# Stepwise mutation of a minibinder against a DUF4251 protein

The target was a DUF4251 domain-containing protein from Flavobacteriaceae.

Target sequence: MKTKLITTMVCLLITSILCGQTKAEERIIKEQSSEKQYLKIKEMVNSGAFRVDVKFVQPMGGSSINRYGDGYYLKISSKTVECNLPYFGEVHTSGYGNGRGIVLDATYENYEVNCKDKKQKIVIKFKANNELENYDIILTVFKNGNSSFSVQSINRNTISYSGKISSIS

Starting binder: GLDEVIEEMLDLADPDDEVEPAVTYEREKGENEEYEYILQKLGKDDNYYYYRLNEIEIVYDPDDPDNPDFYFYYYYLTVPKQ

Here is the predicted structure of the unmutated complex.
């Protein structure tokens, strides 16, 4: 009886001390993991070869629309941009409504990368065109690979997309 | 908690940038479910920024992982300017 109580009390005390040390170690590991995640994202963006797979779409002023797994994407490789994107919003040329997607397979121009290290995010800006329109694209990549980009054209209401970045290998 | 997610997402936003894409954030909740958050800018006035926070619960079926279920929850935020 007394030996079991003493053993239980010692185990509880050791557990309490280990829990305190474990919480401090968990905090240090989280900080190191956060820096490693951000460095990995910086390396991926700096490679110039990556894709964003679209999960959700945010039309101008609208709620998110689920497009998870539908194969929509934005891809950057070697000086080119490729994308296949659904569109929801007002189209100003010819008075069209929803249903006209955004398709690019072109050399991008004015490619700028701004690493916002304090916020652990990267902002990428570029221009691209197809036979129909000129687009300005702004892409933000967060340390966990979550990404969001907007597509701007004088012929359409601006639209945003969110998803996940991955390397092209 | 949700309050911690909101704080982190607001720290990531550039609220005066009209062209900034929506802020996104991901949090795992269990083996077969996760949450994604999208902070959409709705507008601003002299005193406040206005957002819609989309909370998207994604539930995976282990037997059919390519076809998860999605549940959307919306929260409207009024954030004072500094």
């Amino acid at each position: 009886m007394k030996t079991k109580l003493i053993t239980t009390m010692v185990c509880l005390l050791i557990t309490s001390i280990l829990c305190g040390q474990t919480k401090a170690e968990e905090r240090i590991i989280k900080e190191q993991s956060s820096e490693k995640q951000y460095l990995k994202i910086k390396e991926m963006v700096n490679s110039g070869a990556f894709r964003v797979d679209v999960k959700f779409v945010q039309p101008m002023g609208g709620s998110s629309i689920n497009r998870y797994g539908d194969g929509y994407y934005l891809k950057i490789s070697s000086k080119t941009v490729e994308c296949n994107l659904p569109y929801f919003g007002e189209v100003h040329t010819s008075g069209y409504g929803n249903g006209r997607g955004i398709v690019l397979d072109a050399t991008y121009e004015n490619y700028e990368v701004n690493c916002k290290d304090k916020k652990q995010k990267i902002v990428i800006k570029f221009k691209a065109n197809n036979e129909l329109e000129n687009y300005d694209i702004i892409l933000t990549v967060f340390k966990n690979g979550n990404s969001s980009f907007s597509v701007q054209s004088i012929n359409r209401n601006t639209i945003s997309y969110s998803g996940k970045i991955s390397s092209i290998s | 908690g949700l309050d911690e997610v909101i704080e982190e997402m607001l720290d990531l936003a550039d609220p005066d940038d009209e062209v900034e894409p929506a802020v996104t954030y991901e949090r795992e909740k269990g083996e077969n479910e996760e949450y994604e958050y999208i902070l959409q800018k709705l507008g601003k006035d002299d005193n406040y920024y206005y957002y819609r926070l989309n909370e998207i619960e994604i539930v995976y079926d282990p037997d059919d992982p390519d076809n998860p279920d999605f549940y959307f929850y919306y929260y409207y935020l009024t954030v004072p300017k500094q």

All structures and binding changes described here were predicted by a computational model, not observed in experiments.

## The first loop and strand

Step 1 combined A13W and E26K and was predicted to be deleterious. The backbone of binder A13 had hydrogen bonded to target K119, whereas tryptophan only grazed target K119 and K121, and neighboring binder D14 lost its salt bridges to both. Reversing the charge at position 26 also removed a salt bridge to target K164. Poorer pairing with these lysines probably mattered, though either mutation could have been responsible.

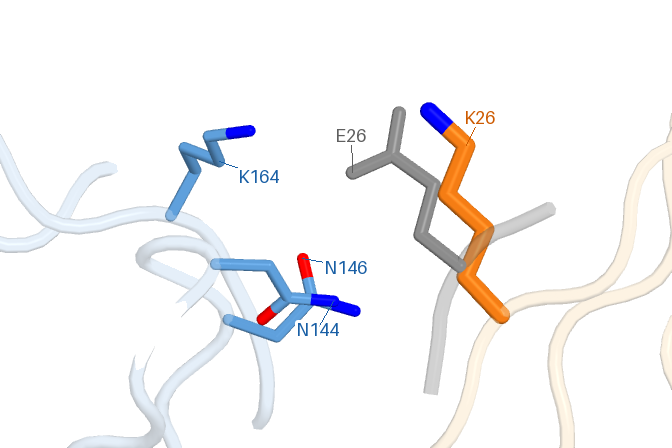
E26K near target N144, N146 and K164, with the old side chain in gray, the new one in orange and target residues in blue. In every panel, a dashed line is a polar contact in that particular model; a bond that most other predictions lack is treated as absent in the text.

In step 2, V23K and E26S were strongly disfavored by the calculation, and the variant could not be placed reliably on the target. In the starting design, V23 had rested against target F142 and E26 had paired with target K164. Putting a charge on a hydrophobic contact while removing a salt bridge was a plausible cause.

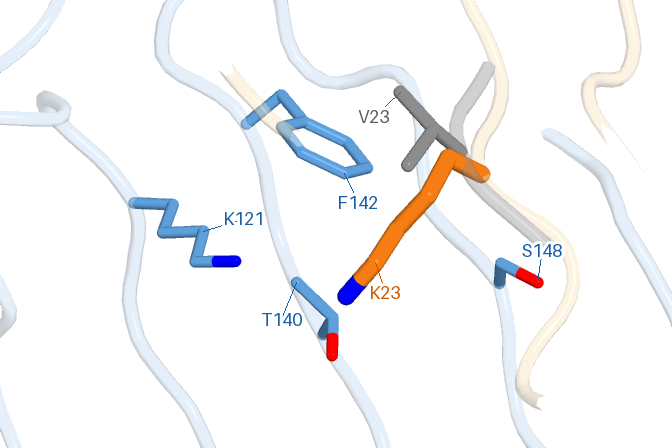
V23K, overlaid on the earlier design's pose, with target K121, T140, F142 and S148.

## The sheet face and the charged contacts

Step 3, I56V, was predicted to be neutral. Valine is one carbon smaller than isoleucine but is also branched and hydrophobic, and it still lay against target F56. The starting sequence remained the best design so far.

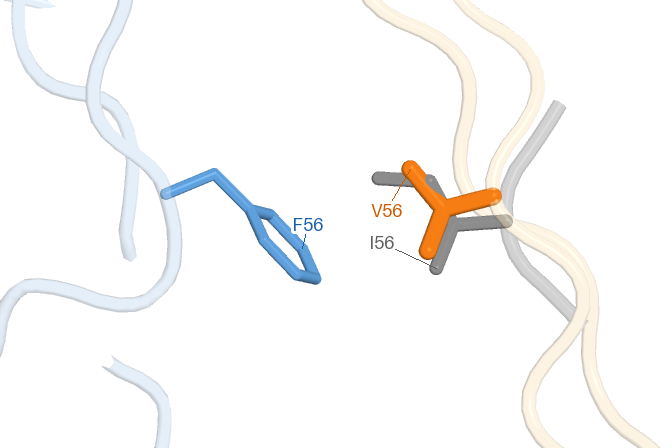
Binder mutation I56V beside target F56.

With Q40D and F70Y in step 4, the modelled interface deteriorated. Binder Q40 had packed against target Q58, which the shorter aspartate hardly reached. Tyrosine at position 70 kept the contacts with target F56 and N66 but lost the one with target Y68. Both sites gave up some packing, so neither could be singled out.

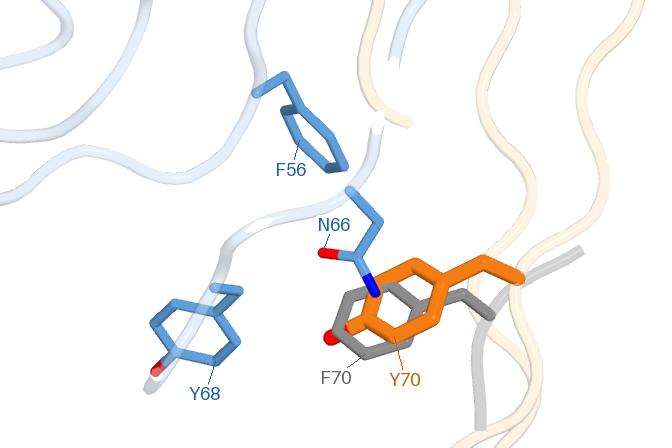
F70Y with target F56, N66 and Y68.

Step 5 introduced D14L, E20D and R52L, and the variant was predicted to bind much more weakly. No dependable bound structure emerged, leaving only the old contacts as clues. Binder D14 had formed salt bridges with target K116, K119 and K121, binder E20 had paired with target K121, and binder R52 had hydrogen bonded to the backbone of target G62. Leucine side chains can make neither kind of interaction, and aspartate has less reach than glutamate, so several polar anchors may have failed together.

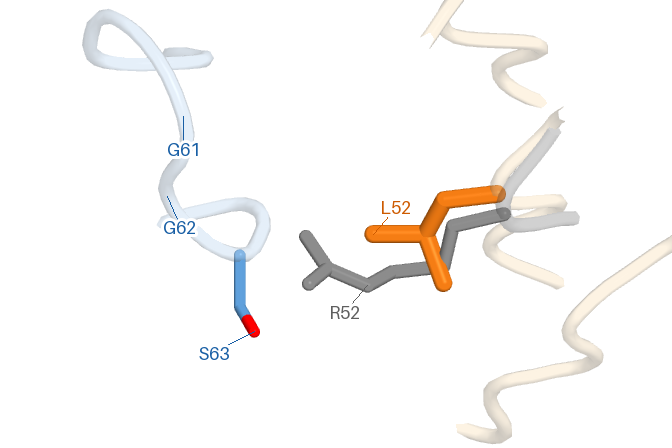
R52L, superimposed on the earlier design's pose, with target G61, G62 and S63.

The calculation favored Q40K in step 6. Where glutamine had leaned on target Q58, lysine hydrogen bonded to the backbone of target P59 and M60, probably helped by its length and an amine suited to carbonyl oxygens. Elsewhere, binder R52 gained a hydrogen bond to target S64, while binder D14 lost its salt bridge to target K116. Q40K was carried forward.

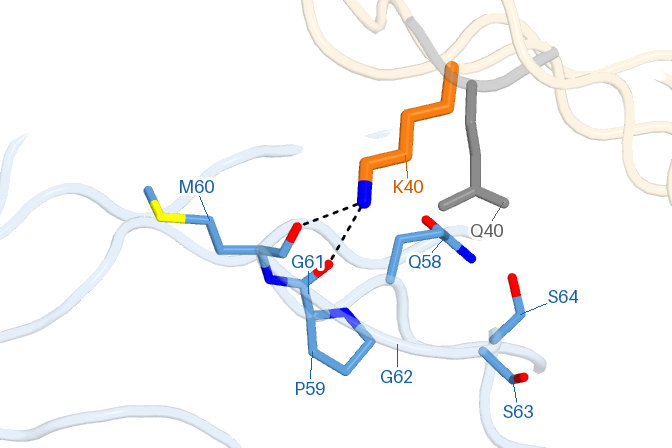
Q40K alongside the target segment from Q58 to S64.

## In and around the first strand

Step 7 added V19Q and T24V, a pair predicted to be beneficial. Position 19 contacted target I138 both before and after. Binder T24 had only skimmed the target, whereas valine settled against target N146 and S148, and the salt bridge from binder D14 to target K116 returned. Exchanging a hydroxyl for a methyl group may have improved the fit, but neither mutation was tested alone. Both joined Q40K in the best design so far.

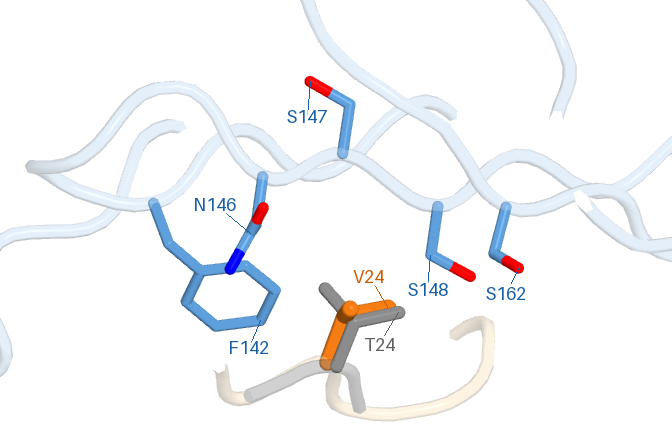
T24V among target F142, N146, S147, S148 and S162.

Q19R, in step 8, left predicted binding about the same. Arginine preserved the contact with target I138 and added a hydrogen bond to target Q152, while binder P68 lost its packing against target Y68. These changes may have cancelled, or the new bond may have offered little over bonding to water. Q19 stayed.

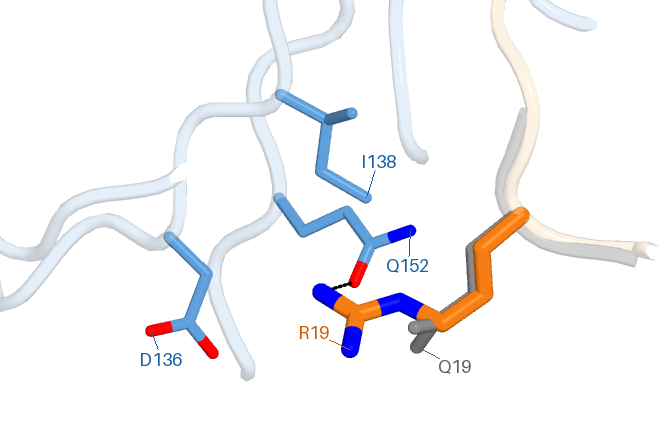
Q19R with target D136, I138 and Q152.

Step 9 made E26I alone, and the modelled interface deteriorated sharply. Isoleucine packed against target N146 but could not replace the salt bridge to target K164. Binder V24 also lost its packing with target S148, and binder R52 and F72 lost their interactions with target S64. This single mutation suggested that the glutamate helped to position a much wider part of the interface, consistent with steps 1 and 2, which had also removed it.

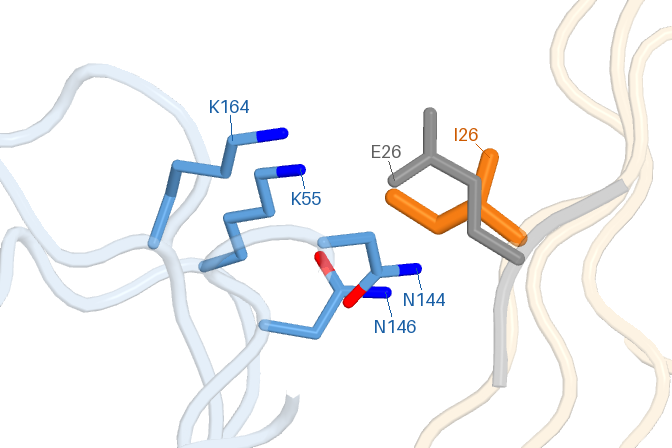
E26I with target K55, N144, N146 and K164.

Step 10 paired E26I with F70L and was predicted to be strongly deleterious, yielding no trustworthy binding mode. It removed both the acidic partner of target K164 and the ring that had lain against target F56, N66 and Y68. Since E26I was already very costly alone, the result said little about leucine at position 70.

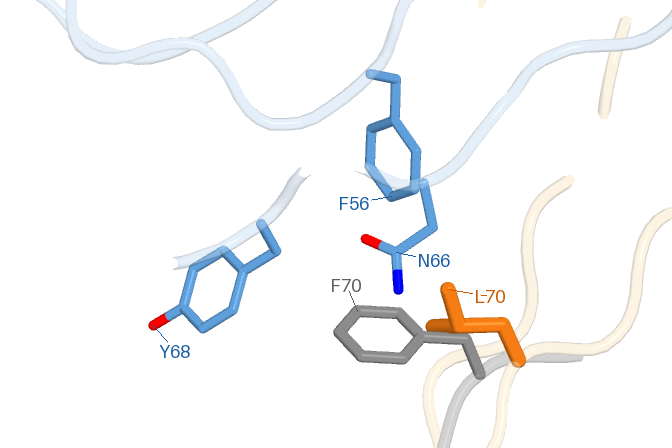
F70L with target F56, N66 and Y68.

The calculation was indifferent to Y25F in step 11. Both rings made only glancing contact with target N146, so the tyrosine hydroxyl appeared to contribute little to the interface. The mutation was not kept.

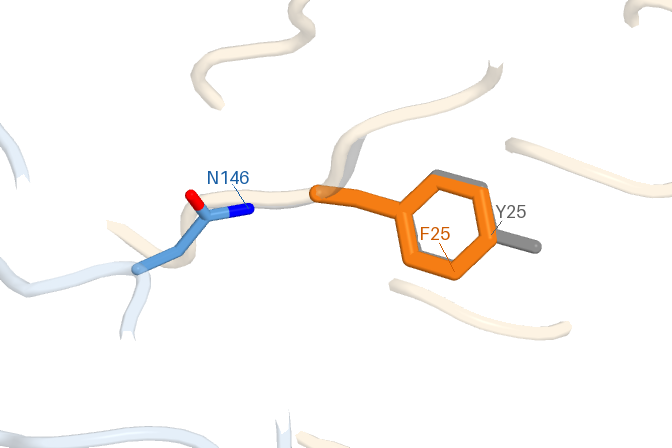
Y25F beside target N146.

In step 12, a variant carrying P21R and V23I was predicted to bind far more weakly, and its position on the target was uncertain. Binder P21 had nestled against target I138, S148 and F149, with binder V23 against target F142. A long, charged arginine may have been a poor substitute for the compact, rigid proline, or the larger isoleucine may have crowded its site.

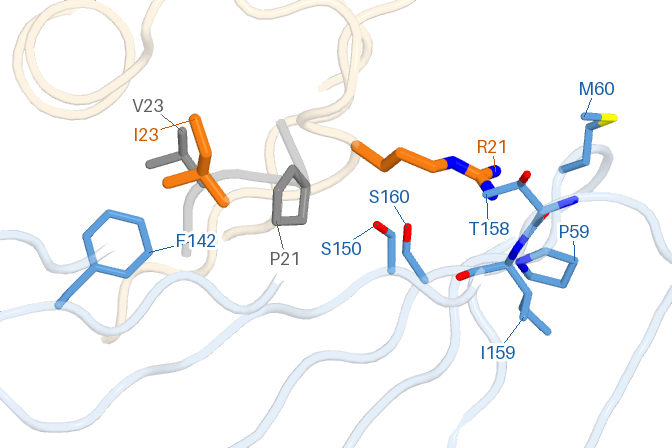
P21R and V23I, placed on the earlier design's pose, with target P59, M60, F142, S150, T158, I159 and S160.

Step 13 brought together A22S, V24T and R52Q, which the calculation disfavored. Serine kept the backbone hydrogen bond from position 22 to target S148 and added one through its side chain. However, threonine at position 24 retained packing only with target N146, and glutamine at position 52 lost the arginine's hydrogen bonds to target G62 and S64. Those losses seemed to outweigh the new bond, and the step 7 sequence remained the best design so far.

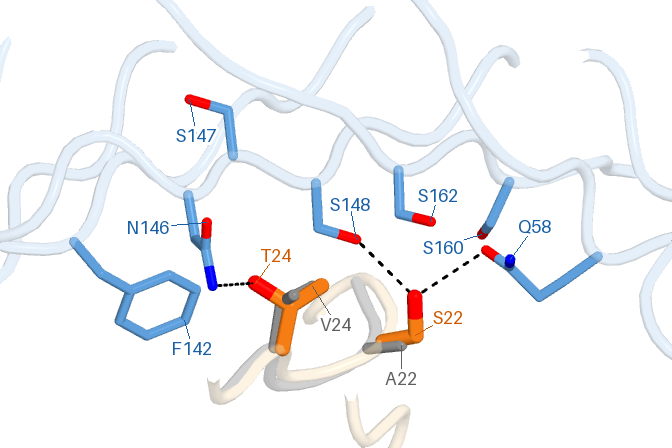
V24T and A22S with target Q58, F142, N146, S147, S148, S160 and S162.

## The surface around target F56 and Q58

Binder mutation I56F, in step 14, was predicted to be highly deleterious. The new ring still met target F56 and also reached target S64. Yet binder K40 lost its hydrogen bond to target M60, binder R52 its bond to target S64, and binder P68 its packing with target Y68. Given that valine had been tolerated here, the likeliest reading was that the bulky ring pushed the surrounding contacts apart.

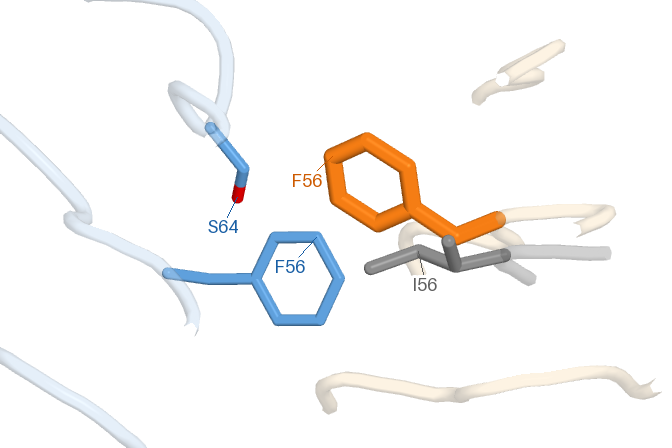
Binder mutation I56F with target F56 and S64.

With A22P, K40E and F70A in step 15, the modelled interface improved. Proline kept the backbone hydrogen bond to target S148, added packing against target S160 and may have stiffened the loop. Glutamate gave up the lysine's bonds to target P59 and M60 and rested against target Q58. Alanine at position 70 still touched target F56 and N66, though no longer Y68.

Elsewhere, binder I58 gained packing with target F56 and binder P68 formed a backbone hydrogen bond to target N66, while binder R52 lost its bond to target S64. Removing the ring at position 70 may have let its neighbors approach more closely, but no mutation could be credited individually. All three were carried forward.

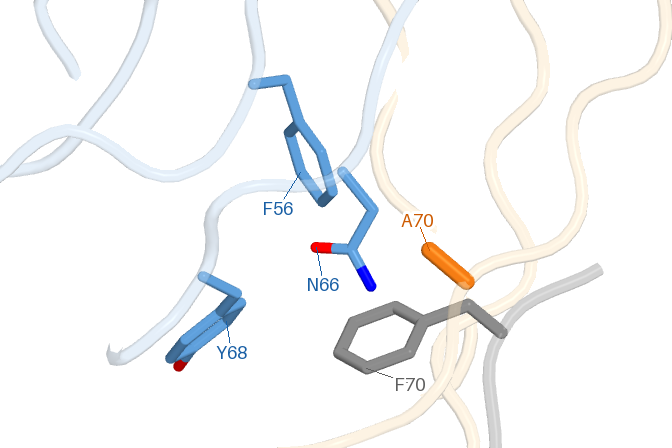
F70A with target F56, N66 and Y68.

Step 16 tried P22Y with I56V, and this variant was predicted to bind more weakly. Tyrosine kept the contacts with target S148 and S160, and added packing against target Q58 and a hydrogen bond to its backbone. However, binder P21 shifted from target S148 and F149 to S150, and binder V24 lost its packing with target S148. Valine still contacted target F56. Because I56V had been neutral earlier, loop displacement by tyrosine was the more likely cause, although the surrounding sequence had since changed. Neither mutation was kept.

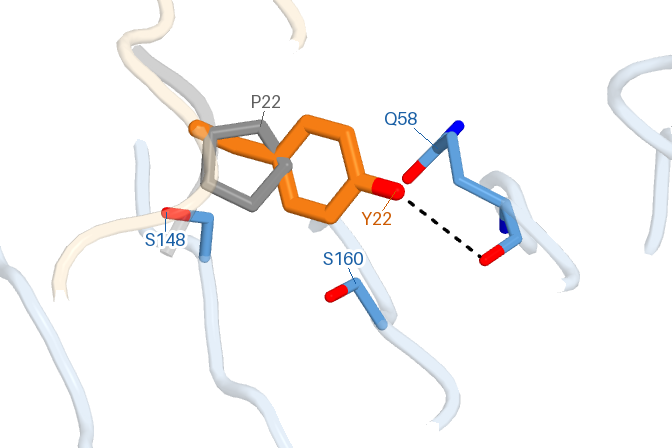
P22Y with target Q58, S148 and S160.

## The whole interface

The best design overall came from step 15 and differed from the start by V19Q, A22P, T24V, Q40E and F70A. It was predicted to bind much more tightly than the starting binder, with a confidently modelled interface.

Final binder: GLDEVIEEMLDLADPDDEQEPPVVYEREKGENEEYEYILEKLGKDDNYYYYRLNEIEIVYDPDDPDNPDAYFYYYYLTVPKQ

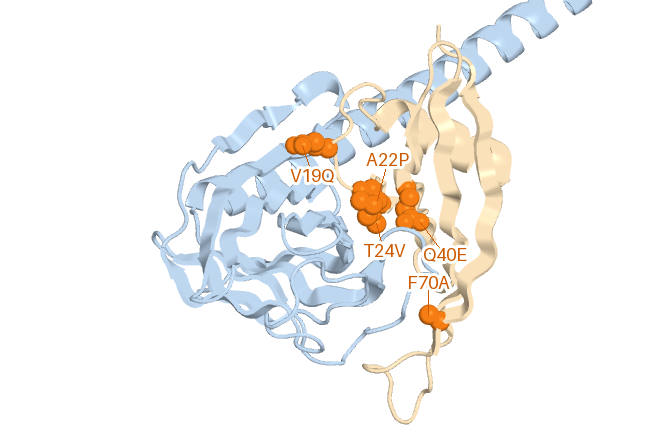
The final complex, with the target in pale blue, the binder in pale orange and side chains that differ from the start as orange spheres.

The predictions favored acidic side chains facing the target's lysines: binder D14 at target K119 and K121, E20 at K121, and E26 at K164. The evidence was clearest for E26, the only one mutated alone. Binder E36 paired with target K55 but was never varied.

Against the target strands bearing I138, F142, S148 and S160, the calculation preferred compact, nonpolar residues at binder positions 21 to 24, ending with two prolines and two valines. Target F56 was covered by binder I38, I56, I58, A70 and F72. Position 56 suited a branched aliphatic residue, while position 70 did not need a ring in the final combination.

Binder R52, N54 and Y74 supplied hydrogen bonds to the target loop at G62 and S64. Both lysine and glutamate appeared at binder position 40 in improved designs, so reach may have mattered more there than charge. Positions 19 and 25 tolerated the substitutions tried.

The predictions argued against removing the acid at position 26 or placing an aromatic ring at 56. Less directly, they also disfavored large or charged residues at 21 to 23, tryptophan at 13 and replacement of R52. A new local contact was generally not enough when the rest of the modelled interface loosened around it.